# A nanobody at the surface of NusB

The starting design was a 122-residue nanobody that sat against several helices and a loop of the transcription antitermination protein NusB from Rhodobacterales. All structures and binding effects described here came from building and evaluating models, and none was measured. Residues are numbered sequentially along each chain, without an antibody numbering scheme.

Target sequence: MIKKNIHAEKNVSKAVSRLYTVQALFQMESDNITLEQVLSEFTNYRDKENHKLNNFVKADLALFRQILRKTIEKQSSIDQSIEGLLKEGWPIERIDPILRSIFRAACSELLLGTPPKVVINEYLDIAKAFFPAGKQCQLANGVLDALAKNIMVKENS

Starting nanobody: DVQLVESGGGSVQAGGSLRLSCAASGRTSSIDQMAWFRQAPGKEREFVVAIHLALKVASYADSVKGRFTISVDNAKDTVYLQMNSLKPEDTAVYYCAAKVRLRSPFDTEDYWGLGTQVTVSS

In silico complex, binder last:
């Protein structure tokens, strides 16, 4: 019980940080906000929450920053990888912008070395949160699975 | 403009159980997280449990792990706190709280209910 709860809490903070990373990537694209602005907003939020006596579920700050920075650092190659997996050569610009952000964050986390099964499951949960009844989750499952397989091939070569 | 109404408080003997409810109304689609806090007489308010509604993941204070369980009914915008194996130290006013996301994931406001009394006698 206690060991399971400790593991569950680590997973919770990482799950929240992944969701906030997806949301931050979406905001950066939709509002043309820079990486520095997003990181400043996150730092301000963290500082406000640290001064309150009452805390909610906390995000893993290190994971959030790692995924966000990796996505910006490798944006072109990440987008090419995603676009190569879209059906019939659809441009990445034509998919739902939330799905685009999910795929970008997931690809970045794969490059950071997170186990592929974890990435697939965690980012599918995020897709389900945004599209609970939509066909977008079927697309997300296929793309995430293919991204994970492609990263495994690169690691072995 | 989110309103939170707690219910289900009361008195119980040590070892007993209670189930608290918190019904949310207003702009409930903007709620990011919901939580339970408690405040015992002469003490500062303390965290009990929070749940991230979109991900349905929860984090518990160490003092309640294994005894308390949070759950959500999305159709009714209601969260529940099942409290088992209650101890006299669980005696407190229990407050429901919501963290509402405004424009970005880091632009939030907190809303509080009025609280419900839980008394655990030895």
């Amino acid at each position: 019980m206690i060991k399971k709860n400790i593991h569950a809490e680590k997973n919770v903070s990482k799950a929240v940080s992944r969701l906030y990373t997806v949301q931050a990537l979406f905001q950066m694209e939709s509002d043309n906000i820079t990486l520095e602005q997003v990181l400043s907003e996150f730092t301000n939020y963290r500082d406000k929450e640290n001064h309150k006596l009452n805390n909610f579920v906390k995000a893993d700050l290190a994971l959030f920053r790692q995924i966000l920075r990796k996505t910006i650092e490798k944006q072109s190659s990440i987008d090419q990888s995603i676009e190569g997996l879209l059906k019939e050569g659809w441009p990445i610009e034509r998919i739902d912008p939330i799905l685009r952000s999910i795929f970008r964050a997931a690809c970045s986390e794969l490059l950071l070395g997170t186990p592929p099964k974890v990435v697939i499951n965690e980012y599918l949960d995020i897709a389900k949160a945004f599209f609970p009844a939509g066909k977008q989750c079927q697309l997300a499952n296929g793309v995430l699975d293919a991204l994970a397989k492609n990263i495994m091939v690169k690691e072995n070569s | 403009d989110v309103q939170l109404v707690e219910s289900g408080g009361g008195s119980v003997q040590a070892g007993g159980s209670l189930r608290l409810s918190c019904a949310a109304s207003g702009r409930t689609s903007s709620i990011d997280q919901m939580a339970w806090f408690r405040q015992a007489p002469g003490k500062e308010r303390e965290f009990v449990v929070a749940i991230h509604l979109a991900l349905k993941v929860a984090s518990y204070a160490d003092s309640v792990k294994g005894r308390f369980t949070i759950s959500v009914d999305n159709a009714k915008d209601t969260v529940y706190l099942q409290m088992n194996s209650l101890k006299p130290e669980d005696t407190a006013v229990y407050y429901c709280a919501a963290k509402v996301r405004l424009r970005s994931p880091f632009d939030t406001e907190d809303y509080w209910g009025l609280g419900t009394q839980v008394t655990v006698s030895s």

The binder's CDR2 lay along the target helix bearing Val12, Ala15, Val16 and Leu19. From CDR1, Asp32 and Gln33 hydrogen-bonded to target Tyr20, which also met Pro105 and Phe106 of CDR3. Side chains from all three CDRs and the framework surrounded Phe56 in the target's loop, while salt bridges reached target Glu9, Glu49 and Lys52. Each step altered the current lead, the best design up to that point, and was compared with it.

## The CDR3 tip and the CDR2 face

The first step put glutamine in place of the binder's Arg103, which had no consistent contact with the target. Bearing this swap, the binder was predicted to bind far less strongly. It could not be placed on the target with confidence, and the starting design remained the lead. The contacts did not explain the loss.

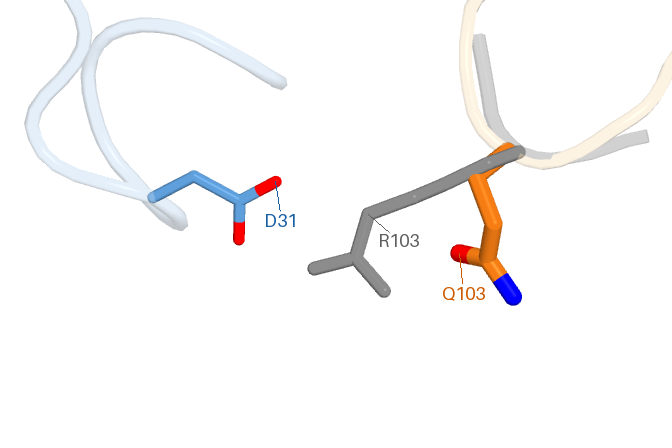
Glutamine in place of Arg103, overlaid on the earlier pose near target Asp31, with the old side chain gray, the new one orange and target residues blue. These views use one predicted model apiece and draw its polar contacts as dashes; some don't hold up in repeat predictions, and the text doesn't count them.

The second step combined serine in place of Leu55, asparagine in place of Ser104 and leucine in place of Phe106. Leu55 had rested on target Ala15, Val16 and Leu19, Ser104 had grazed Gln27 and Glu41, and Phe106 had lain against Tyr20, Glu41, Phe42, Tyr45 and Phe64. In this variant, the modelled association was far weaker than in the current lead. No reliable pose emerged, and the swaps were dropped. Losing hydrophobic contact at position 55 was a plausible cause, but no single swap could be blamed.

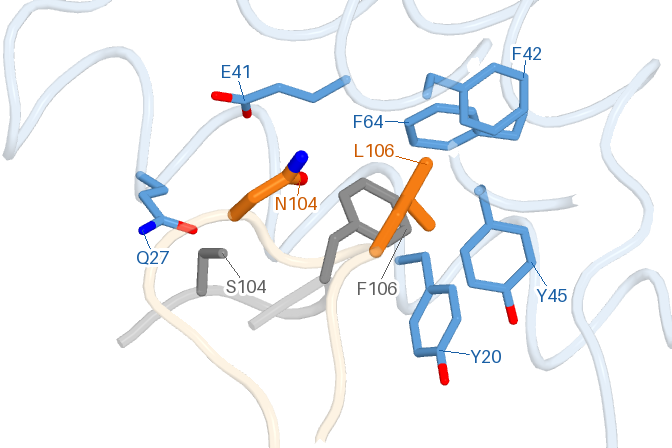
Leucine in place of Phe106 and asparagine in place of Ser104, with target Tyr20, Gln27, Glu41, Phe42, Tyr45 and Phe64.

Next came tyrosine in place of the binder's His52, which had touched target Val16 and Tyr20. With this swap, the binder was expected to bind less avidly. The tyrosine met target Val16 and Val57 and hydrogen-bonded to the latter's backbone, but binder Gln33 lost its bond to Tyr20, Ala50 left Phe56, and Leu55 left Val16. The larger ring probably crowded its neighbours, and it was not kept.

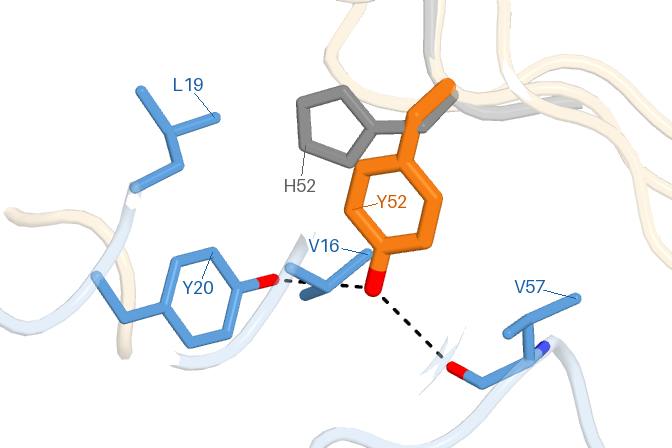
Tyrosine in place of His52, with target Val16, Leu19, Tyr20 and Val57.

Methionine in place of Leu55 altered the binder's contact with target Ala15, Val16 and Leu19. Compared with the current lead, its predicted binding was judged about equivalent. Methionine retained Leu19 and reached Ile126, apparently exchanging one hydrophobic contact for another. Leucine stayed.

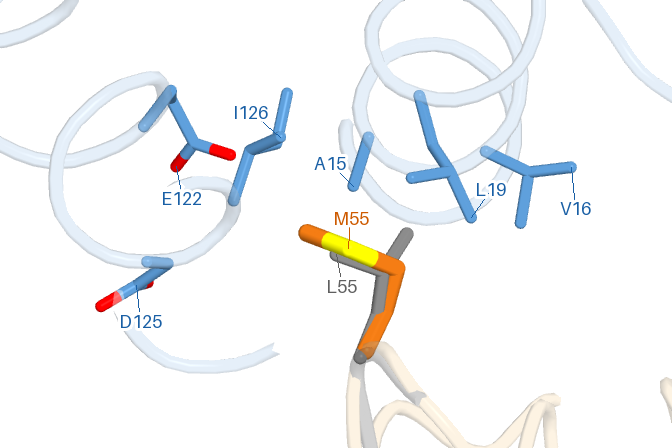
Methionine in place of Leu55, with target residues including Ala15, Val16, Leu19 and Ile126.

## Alanines around target Phe56 and Leu19

The following step put leucine in place of the binder's Ala50, which had sat against target Phe56. Computed affinity after this swap stood below that of the current lead. The binder shifted, bringing the leucine to target Pro132. Binder Gln33 lost both its bond to Tyr20 and its packing against target Val57, and Phe47 parted from Asn55. The space beside Phe56 seemed too tight for leucine, and alanine was retained.

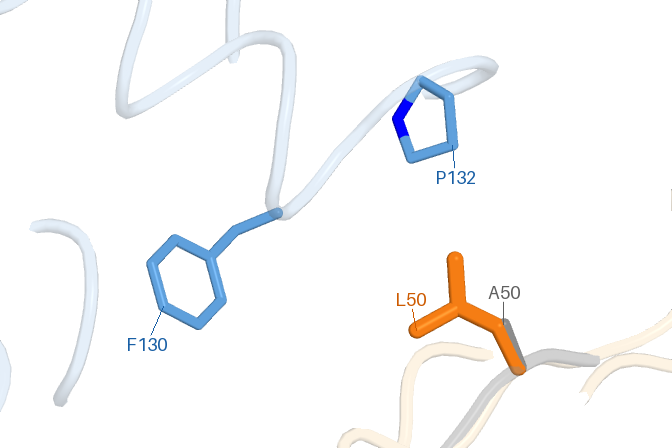
Leucine in place of Ala50, with the old binder overlaid on the new pose beside target Phe130 and Pro132.

Three binder alanines then changed together: methionine in place of Ala35, histidine in place of Ala54 and tryptophan in place of Ala58. Ala35 had adjoined target Phe56, while Ala54 had only brushed Leu19 and Ala129, and Ala58 had brushed Val12. Bearing these swaps, the binder was predicted to bind far less strongly. It found no dependable pose and was set aside. The added bulk may have been too much, although the responsible position could not be identified.

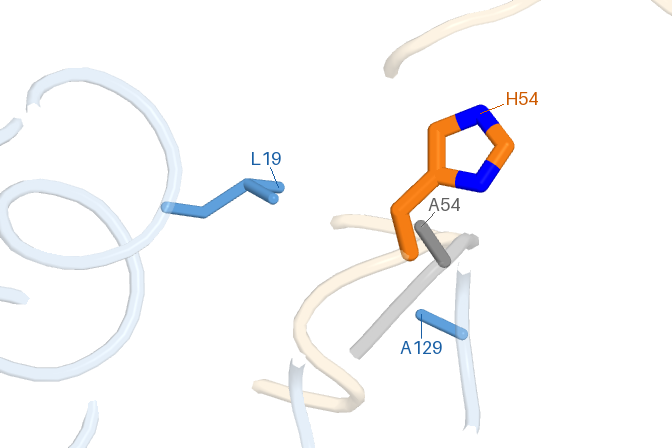
Histidine in place of Ala54, overlaid on the earlier pose beside target Leu19 and Ala129.

Threonine was next tried in place of the binder's Ala98, which had lain at the very edge of target Phe56. In this variant, the predicted hold on the target was far weaker than in the current lead. Threonine made no lasting contact, the pose moved, binder Asp32 and Gln33 both lost their bonds to Tyr20, and His52 left Val16. A branched residue at the base of CDR3 may have disturbed the loop's setting. The swap was discarded.

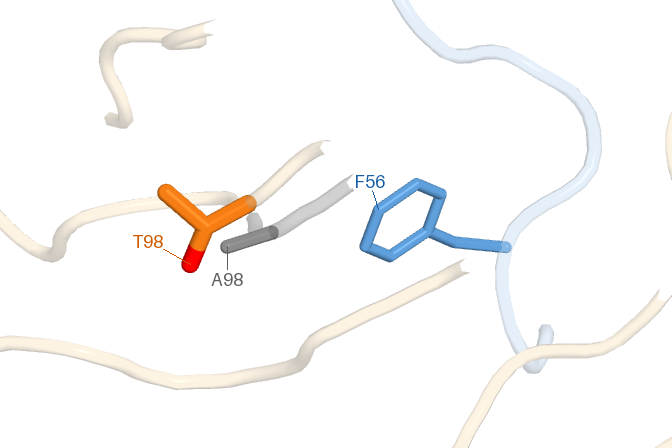
Threonine in place of Ala98, with target Phe56.

Leucine in place of Ala54 returned to the binder position that had brushed target Leu19 and Ala129. With this swap, the binder was expected to bind more avidly, and it became the current lead. Leucine settled against Leu19, Ala129 and Phe130, probably covering a hydrophobic patch that alanine was too short to fill. Binder Asp110 also ceased to lie near the like-charged target Glu49.

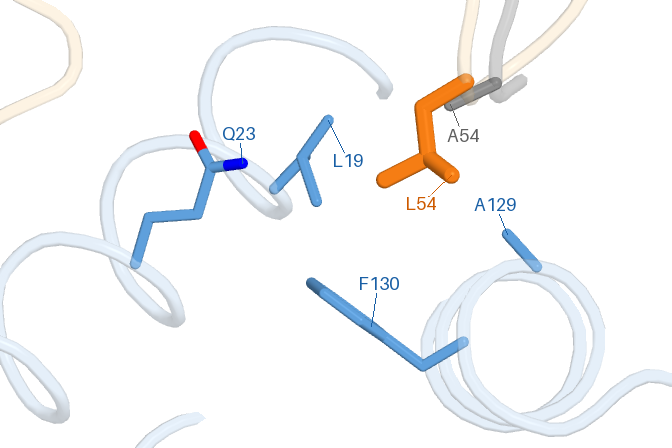
Leucine in place of Ala54, with target Leu19, Gln23, Ala129 and Phe130.

Glutamine in place of the new Leu54 set a polar group where the binder had met target Leu19, Ala129 and Phe130. Against the current lead, its modelled binding was judged worse. The pose changed, leaving glutamine in only glancing contact with target Arg46. This suggested that the patch needed nonpolar character as well as reach, and leucine was kept.

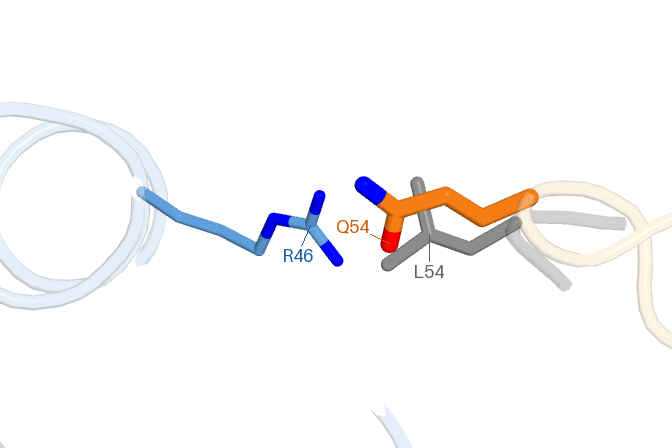
Glutamine in place of Leu54, with the old binder overlaid on the new pose near target Arg46.

## The centre and rim of the interface

The next step put leucine in place of the binder's Arg101, which had just reached target Gln23. Predicted affinity stood roughly level with that of the current lead, which was retained. Leucine found no stable partner, and the backbone of binder Arg103 lost a hydrogen bond to Gln27. Position 101 appeared to contribute little directly.

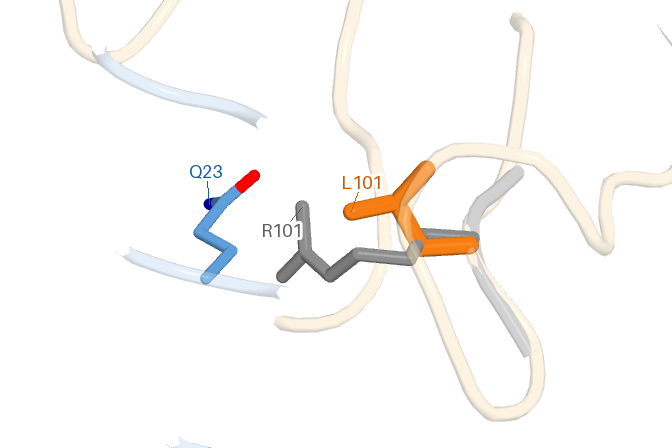
Leucine in place of Arg101, with target Gln23.

Valine was then introduced in place of the binder's His52, the neighbour of target Val16 and Tyr20. Bearing this swap, the binder was predicted to bind more strongly, and it took over as the current lead. Valine nestled against target Val57, while binder Leu55 moved from Val16 to Ile126. Considered alongside tyrosine, this suggested that a compact nonpolar residue suited the site better than a ring.

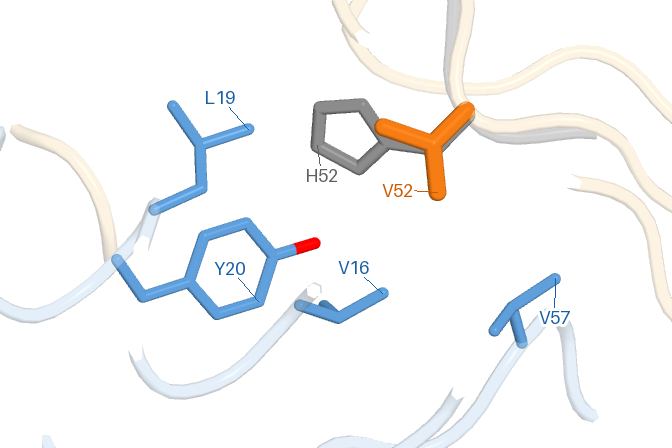
Valine in place of His52, with target Val16, Leu19, Tyr20 and Val57.

Another step joined isoleucine in place of Ala50, aspartate in place of Ser59 and alanine in place of Asp110. The original residues had, respectively, touched target Phe56, skimmed target Val57 and formed a salt bridge with target Lys52. In this variant, the computed association was far weaker than in the current lead. Isoleucine contacted target Phe56 and Val57, aspartate lay against Val12, and alanine scarcely reached Phe56. The salt bridge was gone, and binder Val52 lost target Val57. Crowding at position 50 would fit the earlier leucine result, but the effects could not be separated. None of the swaps was retained.

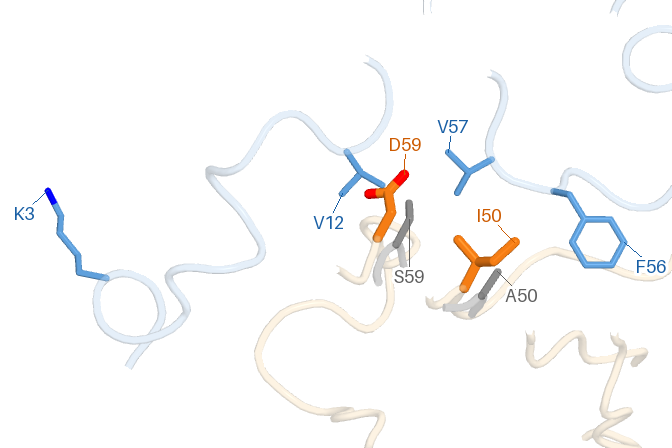
Isoleucine in place of Ala50 and aspartate in place of Ser59, with target Lys3, Val12, Phe56 and Val57.

Methionine in place of Asp110 changed only the binder's salt-bridge partner for target Lys52. With this swap, the binder was expected to bind much as before, so the lead was unchanged. Methionine lay against Phe56 and binder Val52 gained target Val16, while binder Phe37 lost Asn54 and Ala97 lost Phe56. The salt bridge thus seemed replaceable, perhaps because nonpolar contact compensated for it.

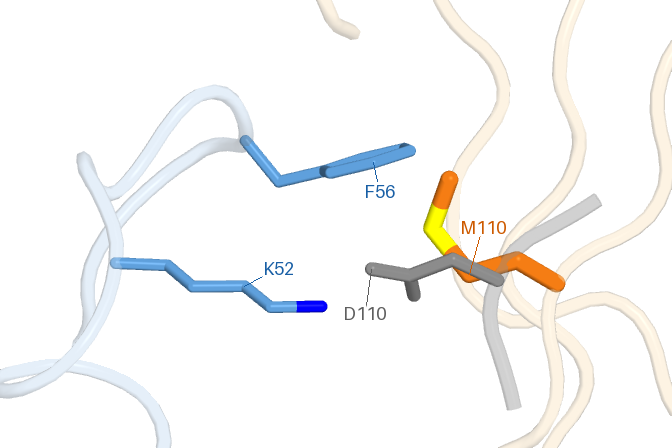
Methionine in place of Asp110, with target Lys52 and Phe56.

Lysine in place of the binder's Val52 altered the residue resting on target Val57. Relative to the current lead, its predicted binding was judged far worse. No trustworthy pose was obtained, and valine stayed. A long, charged side chain was probably hard to accommodate among the target's valines.

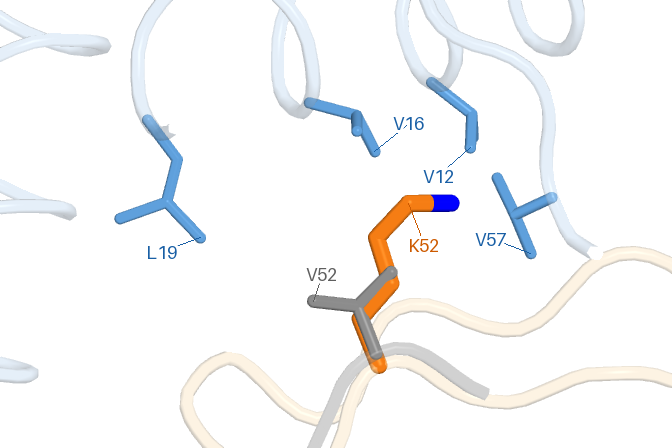
Lysine in place of binder Val52, overlaid on the earlier pose with target Val12, Val16, Leu19 and Val57.

Isoleucine in place of Leu54 changed the branching of the binder side chain on target Leu19, Ala129 and Phe130. Modelled affinity stood about level with that of the current lead. Isoleucine kept the same partners, and binder Arg103 gained a salt bridge to Glu41. The patch seemed to accept either shape, and leucine was carried forward.

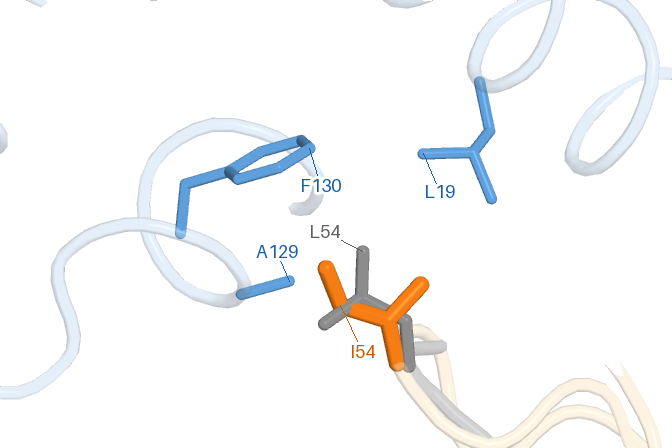
Isoleucine in place of Leu54, with target Leu19, Ala129 and Phe130.

## Around target Tyr20 and Val12

Glycine was placed where the binder's Asp32 had both hydrogen-bonded to and leaned on target Tyr20. Bearing this swap, the binder was predicted to bind less strongly. Glycine made no persistent contact, although binder Ser59 closed in on target Val57. Losing the hold on Tyr20 was the likely cost, perhaps with added loop flexibility, and aspartate was retained.

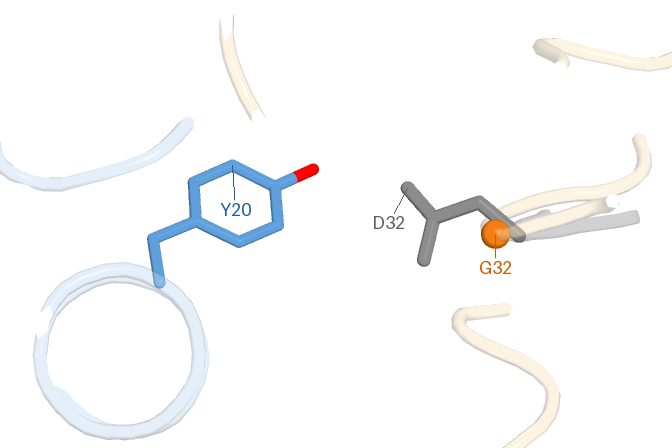
Glycine in place of Asp32, with target Tyr20.

Isoleucine in place of the binder's own Val57 enlarged the residue touching target Val12. In this variant, the computed association was about as strong as in the current lead. Isoleucine still met Val12, and its extra carbon apparently found nothing useful to cover. Valine remained.

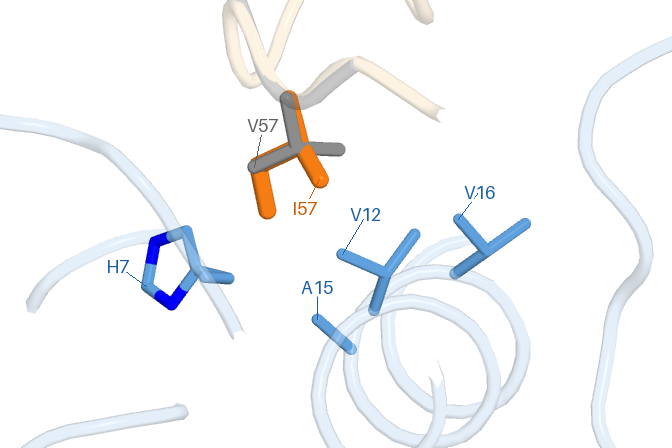
Isoleucine in place of binder Val57, with target His7, Val12, Ala15 and Val16.

A further step combined threonine in place of Ala58, leucine in place of Phe106 and asparagine in place of Asp110. Ala58 had grazed target Val12, Phe106 had touched Tyr20, Glu41, Phe42, Tyr45 and Phe64, and Asp110 had paired with Lys52. With these swaps, the binder was expected to bind more avidly, and it became the current lead.

Threonine lightly touched target Val12 and Val57, leucine kept Phe42, Tyr45 and Phe64, and asparagine hydrogen-bonded to Asn54 while resting on Phe56. In the binder's framework, Glu44 took up a salt bridge with target Lys52, Arg45 reached Leu53, and Phe37 moved from Asn54 to Leu53. A closer fit to this target loop may have helped, but no swap could be credited alone. Leucine at position 106, also present in the second step, was evidently tolerable in this setting.

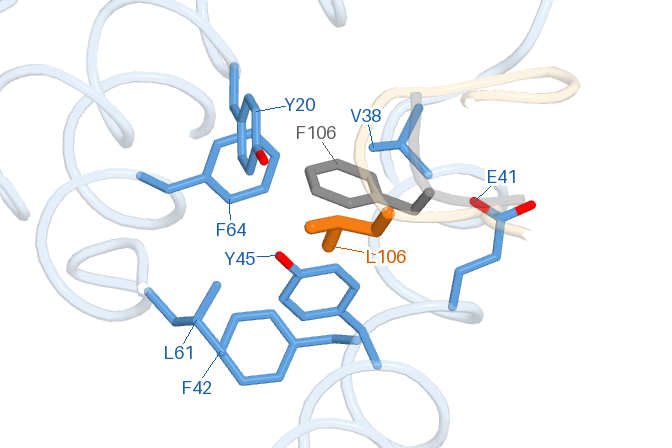
Leucine in place of Phe106, with target Tyr20, Val38, Glu41, Phe42, Tyr45, Leu61 and Phe64.

## What the target asked of a binder

That variant was the best design overall, carrying Val52, Leu54, Thr58, Leu106 and Asn110. Its interface was modelled with confidence, and its predicted binding was far better than that of the starting design.

Final nanobody: DVQLVESGGGSVQAGGSLRLSCAASGRTSSIDQMAWFRQAPGKEREFVVAIVLLLKVTSYADSVKGRFTISVDNAKDTVYLQMNSLKPEDTAVYYCAAKVRLRSPLDTENYWGLGTQVTVSS

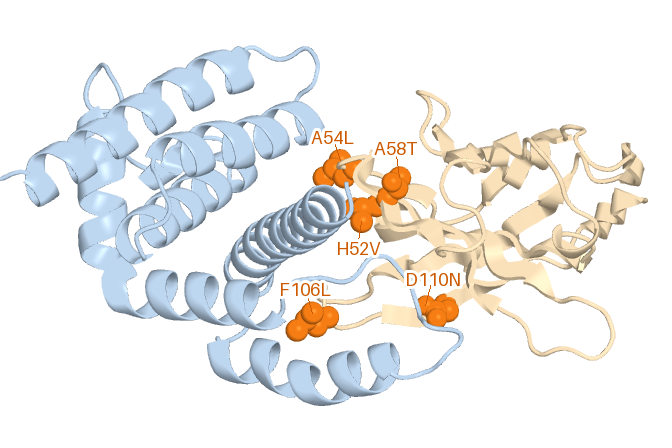
The whole final complex, with the target pale blue, the binder pale orange and side chains that differ from the start as orange spheres.

The predictions favored a hydrophobic CDR2 face. Binder position 54 suited leucine or isoleucine against target Leu19, Ala129 and Phe130, and position 52 suited a compact valine against target Val57. Leucine or methionine served at binder position 55, near Leu19 and Ile126, as did valine or isoleucine at binder position 57, on Val12.

At the centre, the models favored keeping binder Asp32 and Gln33 bonded to target Tyr20, with small residues at binder positions 50 and 98 near Phe56. Binder position 106 supplied a hydrophobic side chain to target Phe42, Tyr45 and Phe64, although it was never varied alone. Position 110 did not need a charge, and in the best design its asparagine joined the framework in holding the target's loop.

The predictions argued against tyrosine or lysine at binder position 52, glutamine at 54, glycine at 32, and added bulk at 50 or 98. They also favored keeping Arg103, which formed a salt bridge with target Glu41 in the final model, and whose replacement had been costly even when it showed no consistent contact.